Nanobody edits against a carboxypeptidase-like regulatory domain-containing protein

The target, from Parasphingorhabdus sp., is a carboxypeptidase-like regulatory domain-containing protein, or possibly one domain of it: MNEPDLLIKGQVVGEDGHGIGQALVTVEGSVNFPEIAMITDDAGNFSVRLPLGDCTLQASAPDKRHGSLKICPRSGASFRIIVR

The starting binder is a nanobody of 113 residues: QVQLQESGGGLVQPGGSLRLSCAASGTGSLSKLVGWYRQAPGKERELVASIFSRGYTSYAESVEGRFTISRDNVKNTLYLQMNSLKPEDTAMYYCRDFLKDSWGQGTQVTVSS

In silico complex, binder last:
């Protein structure tokens, strides 16, 4: 893989702002977008390398809460995904 | 609706192996994104591994290199091969279909020293 990618950091949180560990974060994009999945740490943090272009992050918490966030990755960006 | 049933748990010595199965039944099949969680007594559920229908996998650091997730889309079954088991792997293991938000009832794995 020689396409540029960006290291993106984020956090999965509940509506109260508390980080959600052990959540699965997946990335959805165009047809050729790579299948990517990450597991959040105890504070809800994750990092992922994403190609340039719009994509959607999906989060699935162990307690059945879900969230999604459409993003445009850029250098130095960080994102919060709220699960409900 | 998909109904999930785990099997293959049991008592094993440290260093041993077990293979867990999760059979899907009912009117649906496993979605493209399924995986395994575990819960030890007194602890929160931990995501162990996930697998896409096309075979991409993700593992918790604590199990990487020892556990292998796989799926058989014809048999509608999810597997977890657990090798080099340790006492800290003792837990109730649950399969989950992430897109259908379905959970199995769990199968107990006990690794006694």
């Amino acid at each position: 893989m020689n396409e540029p990618d960006l290291l993106i950091k984020g956090q999965v949180v509940g509506e109260d702002g508390h980080g959600i560990g052990q959540a699965l974060v997946t990335v959805e994009g165009s047809v050729n977008f790579p299948e990517i999945a990450m597991i959040t740490d105890d504070a809800g943090n994750f990092s992922v390398r994403l190609p340039l272009g719009d994509c959607t992050l999906q989060a699935s918490a162990p307690d059945k809460r879900h969230g999604s966030l459409k993003i445009c990755p850029r250098s130095g960006a960080s994102f919060r995904i709220i699960v409900r | 609706q998909v109904q999930l049933q785990e099997s293959g748990g049991g008592l094993v010595q440290p260093g041993g192996s077990l293979r867990l199965s999760c059979a899907a039944s009912g009117t649906g099949s496993l979605s493209k994104l399924v995986g395994w969680y575990r819960q030890a007594p007194g602890k929160e559920r931990e995501l162990v591994a996930s697998i896409f229908s096309r075979g991409y996998t993700s593992y918790a650091e604590s199990v990487e290199g020892r556990f292998t997730i796989s799926r058989d889309n014809v048999k509608n079954t999810l597997y977890l091969q657990m090798n080099s088991l340790k006492p800290e792997d003792t837990a109730m293991y649950y399969c989950r279909d992430f897109l259908k938000d379905s959970w199995g009832q769990g199968t107990q794995v006990t690794v006694s020293s």

The site spans target strands carrying Q22, L24, T26, I36, A37, I39 and S60, along with loop residues such as E35 and P62. The nanobody meets it with all three CDR loops and part of its framework. Residues are numbered sequentially along each chain, not by an antibody scheme. All structures and outcomes here are computed, not measured.

1. Problem: Would a mutant with L33N in CDR1 and F98P in CDR3 be preferred over the starting design? Solution: No, the starting design is predicted to bind better. Its L33 rests against target L24 and T26, and its F98 against target L24 and S60. The mutant cannot be placed reliably on the target. Losing hydrophobic cover over L24 is a plausible cause, though neither edit can be singled out.

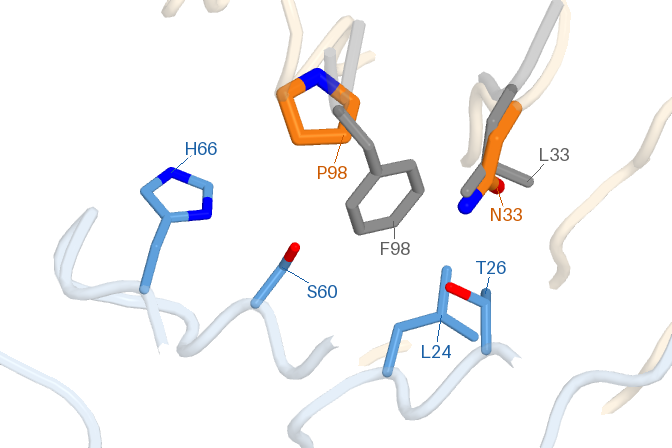
F98P and L33N are laid onto the earlier design's pose near target L24, T26, S60 and H66, with old side chains gray, new ones orange and target residues blue. Throughout, dashed lines are the polar contacts of just the one model drawn; the text counts only contacts that most of the models share.

2. Problem: Do Y56E and Y59R, both in CDR2, make the binder stick better to the target? Solution: Yes, predicted binding improves, and both edits are carried forward. Binder Y56 lies against target E35 and I36, whereas E56 meets only E35. Position 59 just grazes target I39 before and after. These contacts do not explain the gain, especially as one acidic residue now sits beside another.

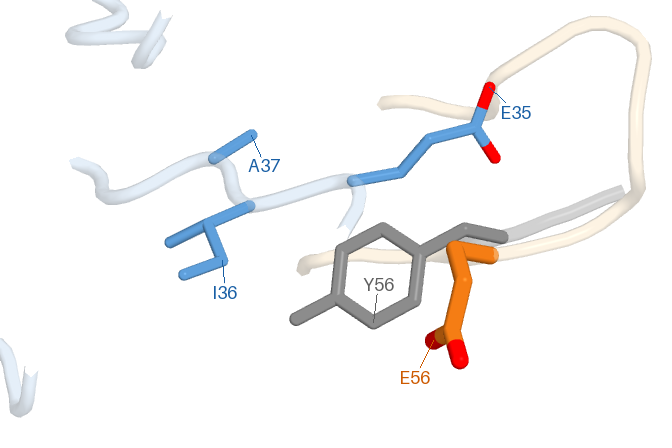
Y56E is shown with target E35, I36 and A37.

3. Problem: Is the binder worse after S58T in CDR2 than the best design so far? Solution: No, it is predicted to bind better, and the edit is kept. Threonine preserves serine's contact with target A37 and the hydrogen bond to its backbone, and also reaches target I39. The extra methyl group probably adds useful nonpolar contact, outweighing a hydrogen bond lost between binder D101 and target H66.

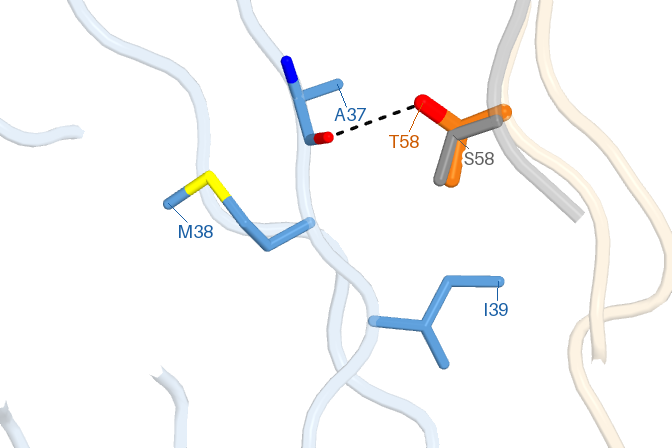
S58T is shown with target A37, M38 and I39.

4. Problem: R54F in CDR2 would impair recognition of the target. True? Solution: True, predicted recognition is greatly impaired. Binder R54 lies against target E35, while the mutant has no dependable modelled position. Phenylalanine offers neither a positive charge nor side-chain hydrogen bonds, so it likely makes a poor neighbor for this acidic residue.

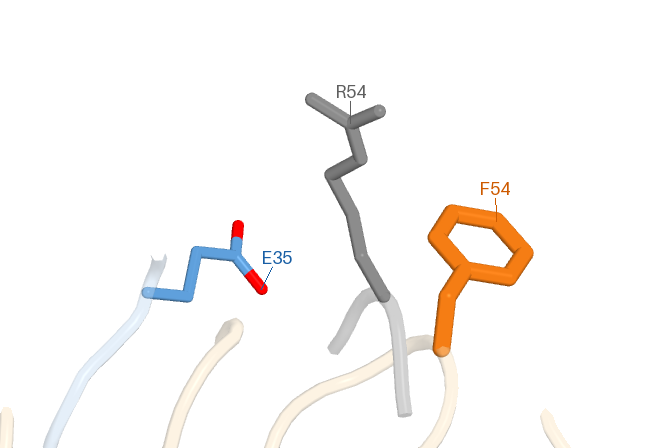
R54F is shown with target E35.

5. Problem: Do F52Y in CDR2 and R96Q in CDR3 strengthen or weaken the complex? Solution: They weaken the predicted complex greatly. Binder F52 sits against target T26, E35, I36 and A37, and binder R96 hydrogen-bonds to the backbone of target A61. The mutant's contacts are uncertain. The added hydroxyl may fit badly, or the shorter glutamine may miss the backbone, but the two effects cannot be separated.

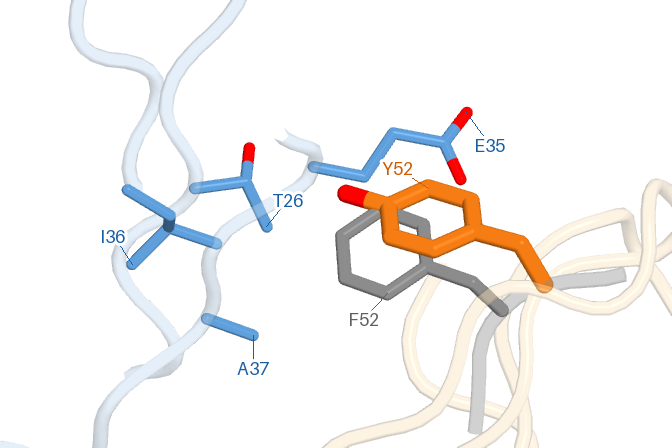
F52Y is shown with target T26, E35, I36 and A37.

6. Problem: Would a mutant with K32Y in CDR1, R54Y and T58I in CDR2, and F98L in CDR3 be preferred? Solution: No, the best design so far is predicted to bind far better. Binder K32 only brushes target E28, but R54 meets target E35, T58 bonds to the backbone of target A37, and F98 covers target L24 and S60. No clear binding arrangement emerges for the mutant. Losing the charge at 54, the hydroxyl at 58 or the ring at 98 could each contribute.

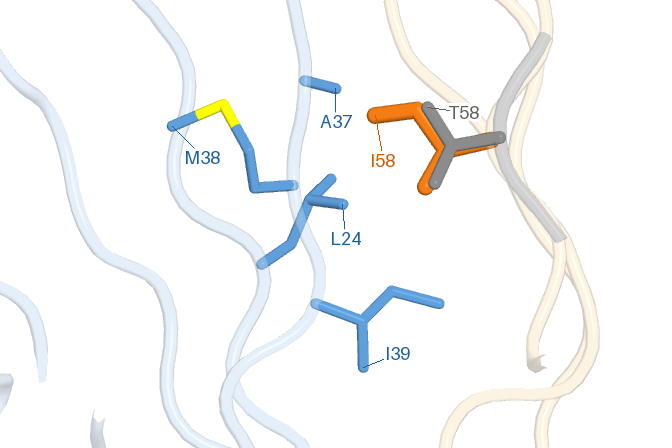
T58I is laid onto the earlier design's pose near target L24, A37, M38 and I39.

7. Problem: Does F52M in CDR2 make the binder stick better? Solution: No, it makes predicted binding much worse. The binder's F52 ring spans target T26, E35, I36 and A37, and with methionine there the complex cannot be modelled with confidence. In this version of the loop, a flexible chain apparently cannot stand in for a broad, rigid ring.

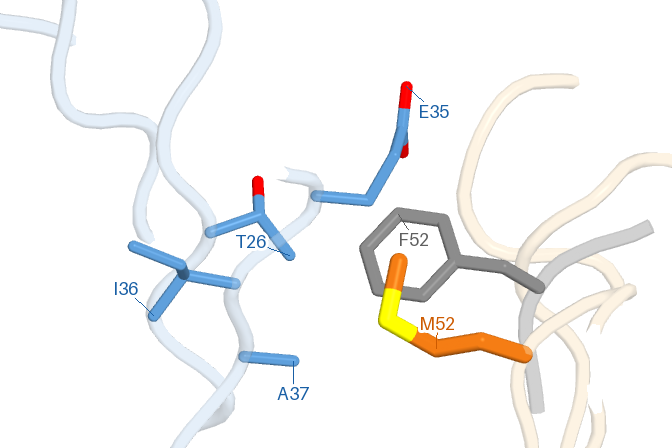
F52M is shown with target T26, E35, I36 and A37.

8. Problem: Is the binder worse after E56N, T58N and R59Y in CDR2, together with L99M in CDR3? Solution: Yes, it is predicted to bind far worse. Beforehand, binder E56 touches target E35, T58 engages target A37 and I39, R59 skims that same I39, and L99 has no lasting contact. Where the mutant sits is unclear. Asparagine may fail to reproduce threonine's fit at 58, but any of the edits could share the blame.

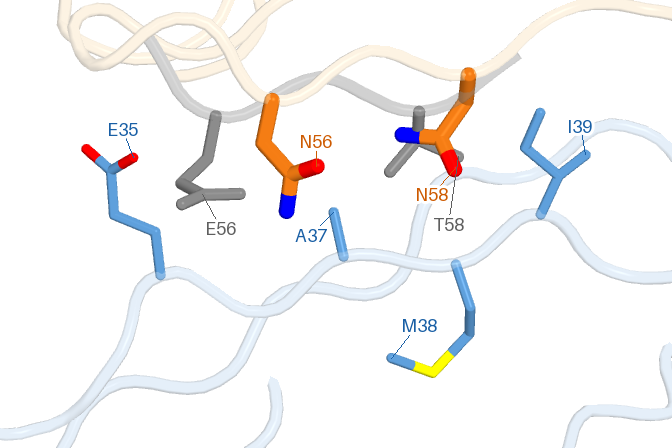
T58N and E56N are shown with target E35, A37, M38 and I39.

9. Problem: V34M in CDR1, F52M and S53G in CDR2, and K100D in CDR3 would together impair recognition. True? Solution: Not true; predicted recognition improves, and all four edits are carried forward. Binder M52 keeps the ring's contacts with target E35, I36 and A37 but gives up target T26, which binder L33 picks up again. Binder S53 has no stable contact, whereas G53 hydrogen-bonds through its backbone to target E35. Binder R54 also gains a backbone bond to E35 and a bond to the backbone of target F33, although binder T58 loses its bond to target A37. Positions 34 and 100 make no steady contact either way. Glycine may let CDR2 settle around E35 and so accommodate a methionine that fares badly alone, but no edit can take sole credit.

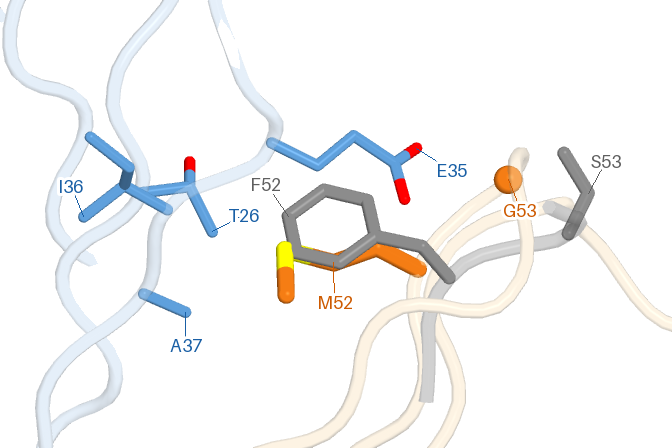
F52M and S53G are shown with target T26, E35, I36 and A37.

10. Problem: Does R96F in CDR3 strengthen or weaken the complex? Solution: It weakens the modelled complex severely. Binder R96 donates a hydrogen bond to the backbone of target A61, which a phenylalanine side chain cannot do. The mutant finds no trustworthy placement, perhaps because it both loses that bond and puts a bulky ring where a slender chain fits.

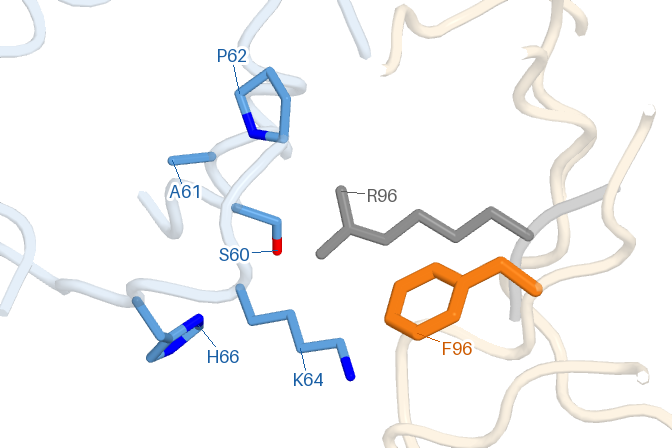
R96F is shown with target S60, A61, P62, K64 and H66.

11. Problem: Would the CDR2 mutant S50V be preferred over the best design so far? Solution: Yes, it is predicted to bind better, and the edit is kept. Both serine and valine touch target L24, so the partner is unchanged. Valine replaces a small polar group with branched hydrocarbon, which probably suits the leucine better and extends the hydrophobic cluster of binder L33, L47 and F98.

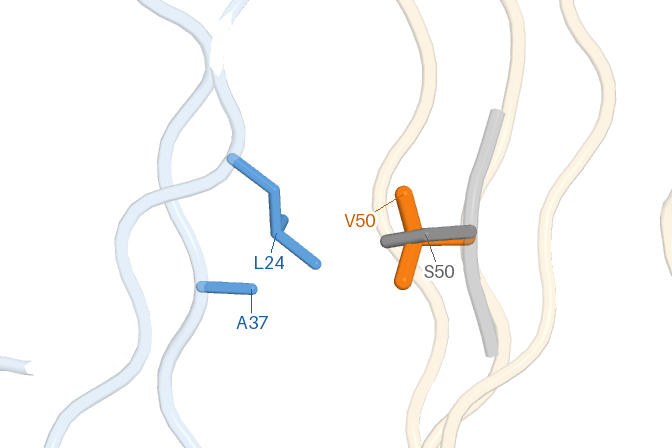
S50V is shown with target L24 and A37.

12. Problem: Does R54K in CDR2 help the binder stick to the target? Solution: No, predicted binding stays roughly where it is, and arginine remains. By now binder R54 forms a salt bridge with target E35 and hydrogen-bonds to the backbone of target V31 and F33. Lysine loses these but still lies against E35 and bonds to it through its own backbone. This suggests that arginine's extra bonds matter little while a long, positive side chain remains.

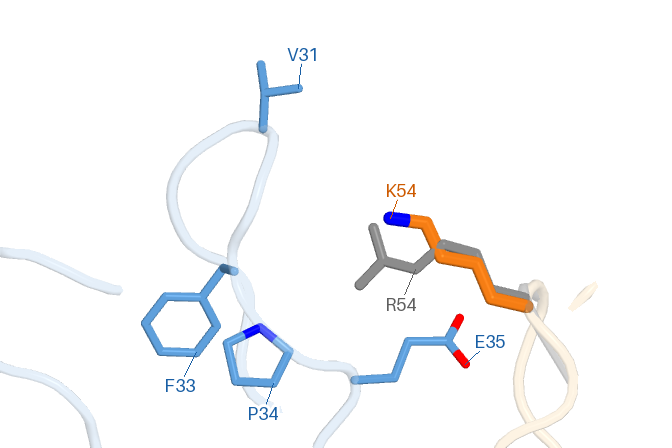
R54K is shown with target V31, F33, P34 and E35.

13. Problem: Is the binder worse after F98G in CDR3 than the best design so far? Solution: Yes, its computed binding is far worse. Glycine retains none of the ring's steady contact with target L24 and S60. Binder Y37 and L47 also lose their hydrogen bonds to target Q22, Y37 leaves target P62, and binder R45 nears the like-charged target K64. New contacts from binder R96 to target S60 and binder W103 to target K64 do not compensate. The ring seems to help seat the framework.

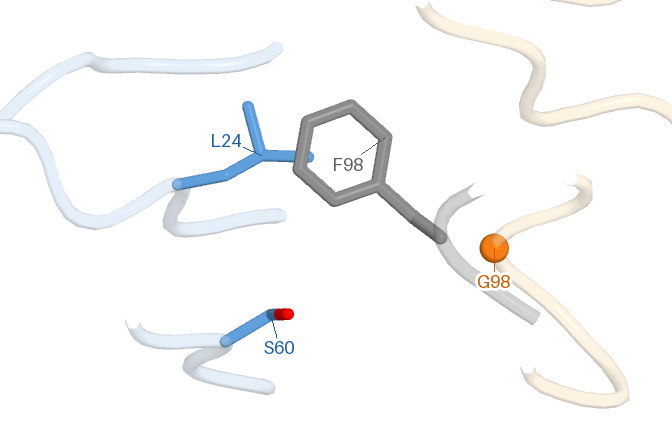
F98G is shown with target L24 and S60.

14. Problem: L33I in CDR1, M52Y in CDR2, and R96Y and F98R in CDR3 would impair recognition. True? Solution: True, predicted recognition suffers greatly. The edits alter binder L33 and F98 over target L24, binder M52 along target E35 to A37, and binder R96 at target A61. The new contacts cannot be assigned reliably. A charge beside L24 and the loss of arginine at 96 are plausible causes, though neither is isolated here.

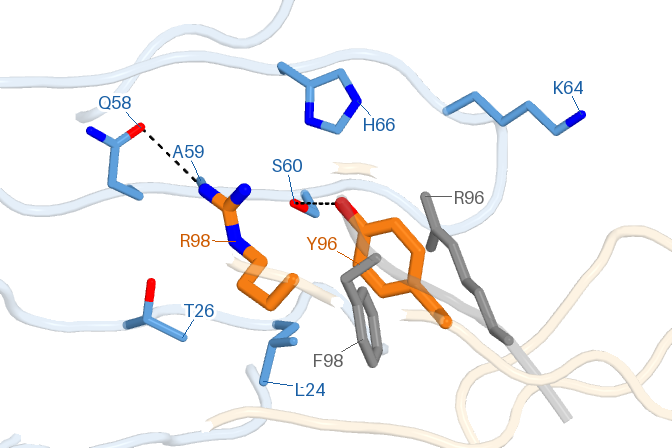
F98R and R96Y are shown with target residues including L24, T26, S60, K64 and H66.

15. Problem: Does R96M in CDR3 strengthen or weaken the complex? Solution: It weakens the predicted complex. Methionine loses the hydrogen bond to the backbone of target A61 and finds no lasting contact of its own, while binder D101 parts from target K64. Length and flexibility alone appear insufficient, which points to a role for arginine's charged, hydrogen-bonding tip.

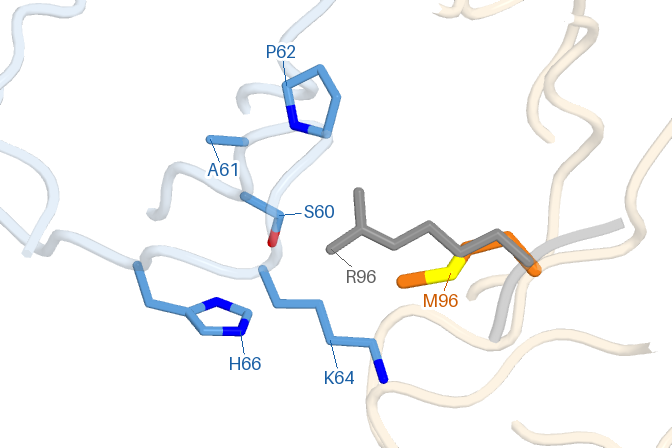
R96M is shown with target S60, A61, P62, K64 and H66.

16. Problem: Would the CDR3 mutant F98D be preferred for engaging the target? Solution: No, the best design so far is expected to bind far better. Where phenylalanine covers target L24 and S60, aspartate scarcely reaches L24. Binder Y37 loses its hold on target Q22 and P62, and binder E46 also leaves Q22. A short, charged side chain likely suits the leucine poorly, and as with glycine the disruption spreads to the framework.

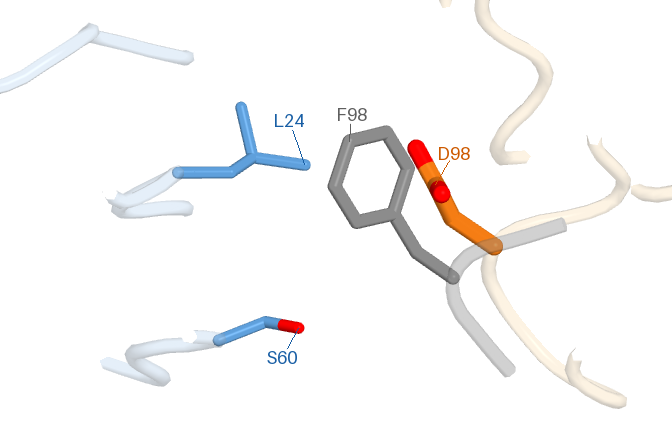
F98D is shown with target L24 and S60.

17. Problem: Does E56G in CDR2 make the binder stick better? Solution: No, predicted binding is about the same, and glutamate stays. Glycine keeps the backbone hydrogen bond to target E35 but no longer rests against it, and the salt bridge from binder R54 to E35 disappears. At this stage, position 56 seems to contribute mainly through its backbone.

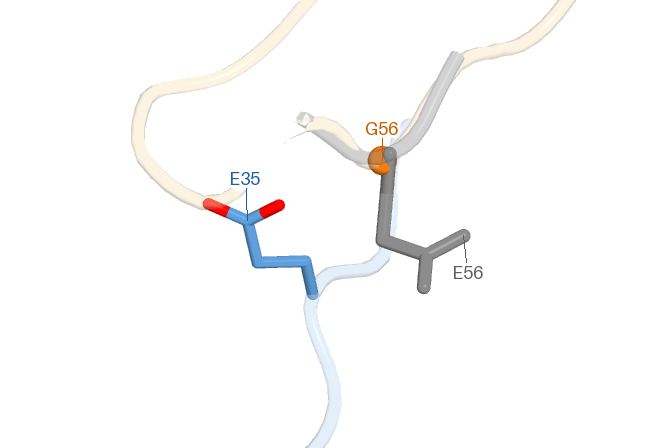
E56G is shown with target E35.

The best design overall is mutant 11, which carries V34M, S50V, F52M, S53G, Y56E, S58T, Y59R and K100D. It is predicted to bind far better than the starting design, and its interface is modelled with confidence.

Its sequence is: QVQLQESGGGLVQPGGSLRLSCAASGTGSLSKLMGWYRQAPGKERELVAVIMGRGETTRAESVEGRFTISRDNVKNTLYLQMNSLKPEDTAMYYCRDFLDDSWGQGTQVTVSS

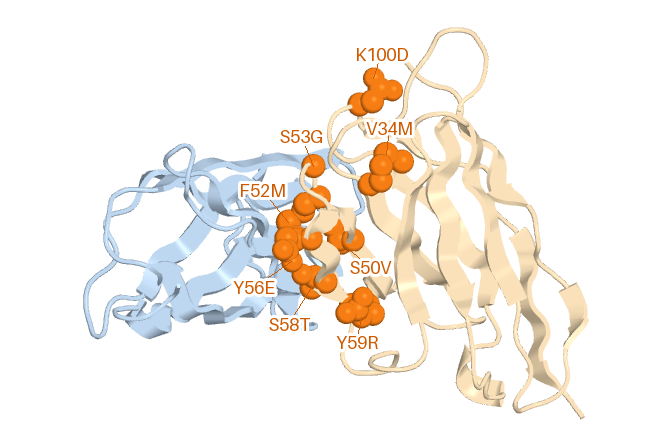
The whole final complex is shown with the target pale blue, the binder pale orange and the side chains that differ from the start as orange spheres.

What does this target want from a binder? The predictions favor hydrophobic cover over target L24, supplied by binder L33, L47, V50 and F98. Phenylalanine at 98 also appears to support the framework, where Y37 and L47 hydrogen-bond to target Q22, and Y37 and W103 meet target P62. Arginine is favored at binder position 96, where it reaches the backbone of target A61.

In CDR2, the predictions favor a loop whose backbone, from G53 to E56, hydrogen-bonds to target E35. Arginine or lysine serves at 54, while the salt bridge and the side chain at 56 appear dispensable. Threonine is preferred to serine at 58, beside target A37. Position 52 suits a hydrophobic side chain: phenylalanine in the original loop, or methionine when it comes with V34M, S53G and K100D.

The predictions argue against glycine or aspartate at binder position 98, phenylalanine or methionine at 96, phenylalanine at 54, and F52M on its own. The other substitutions in losing mutants appear only in combination, so their individual effects remain uncertain.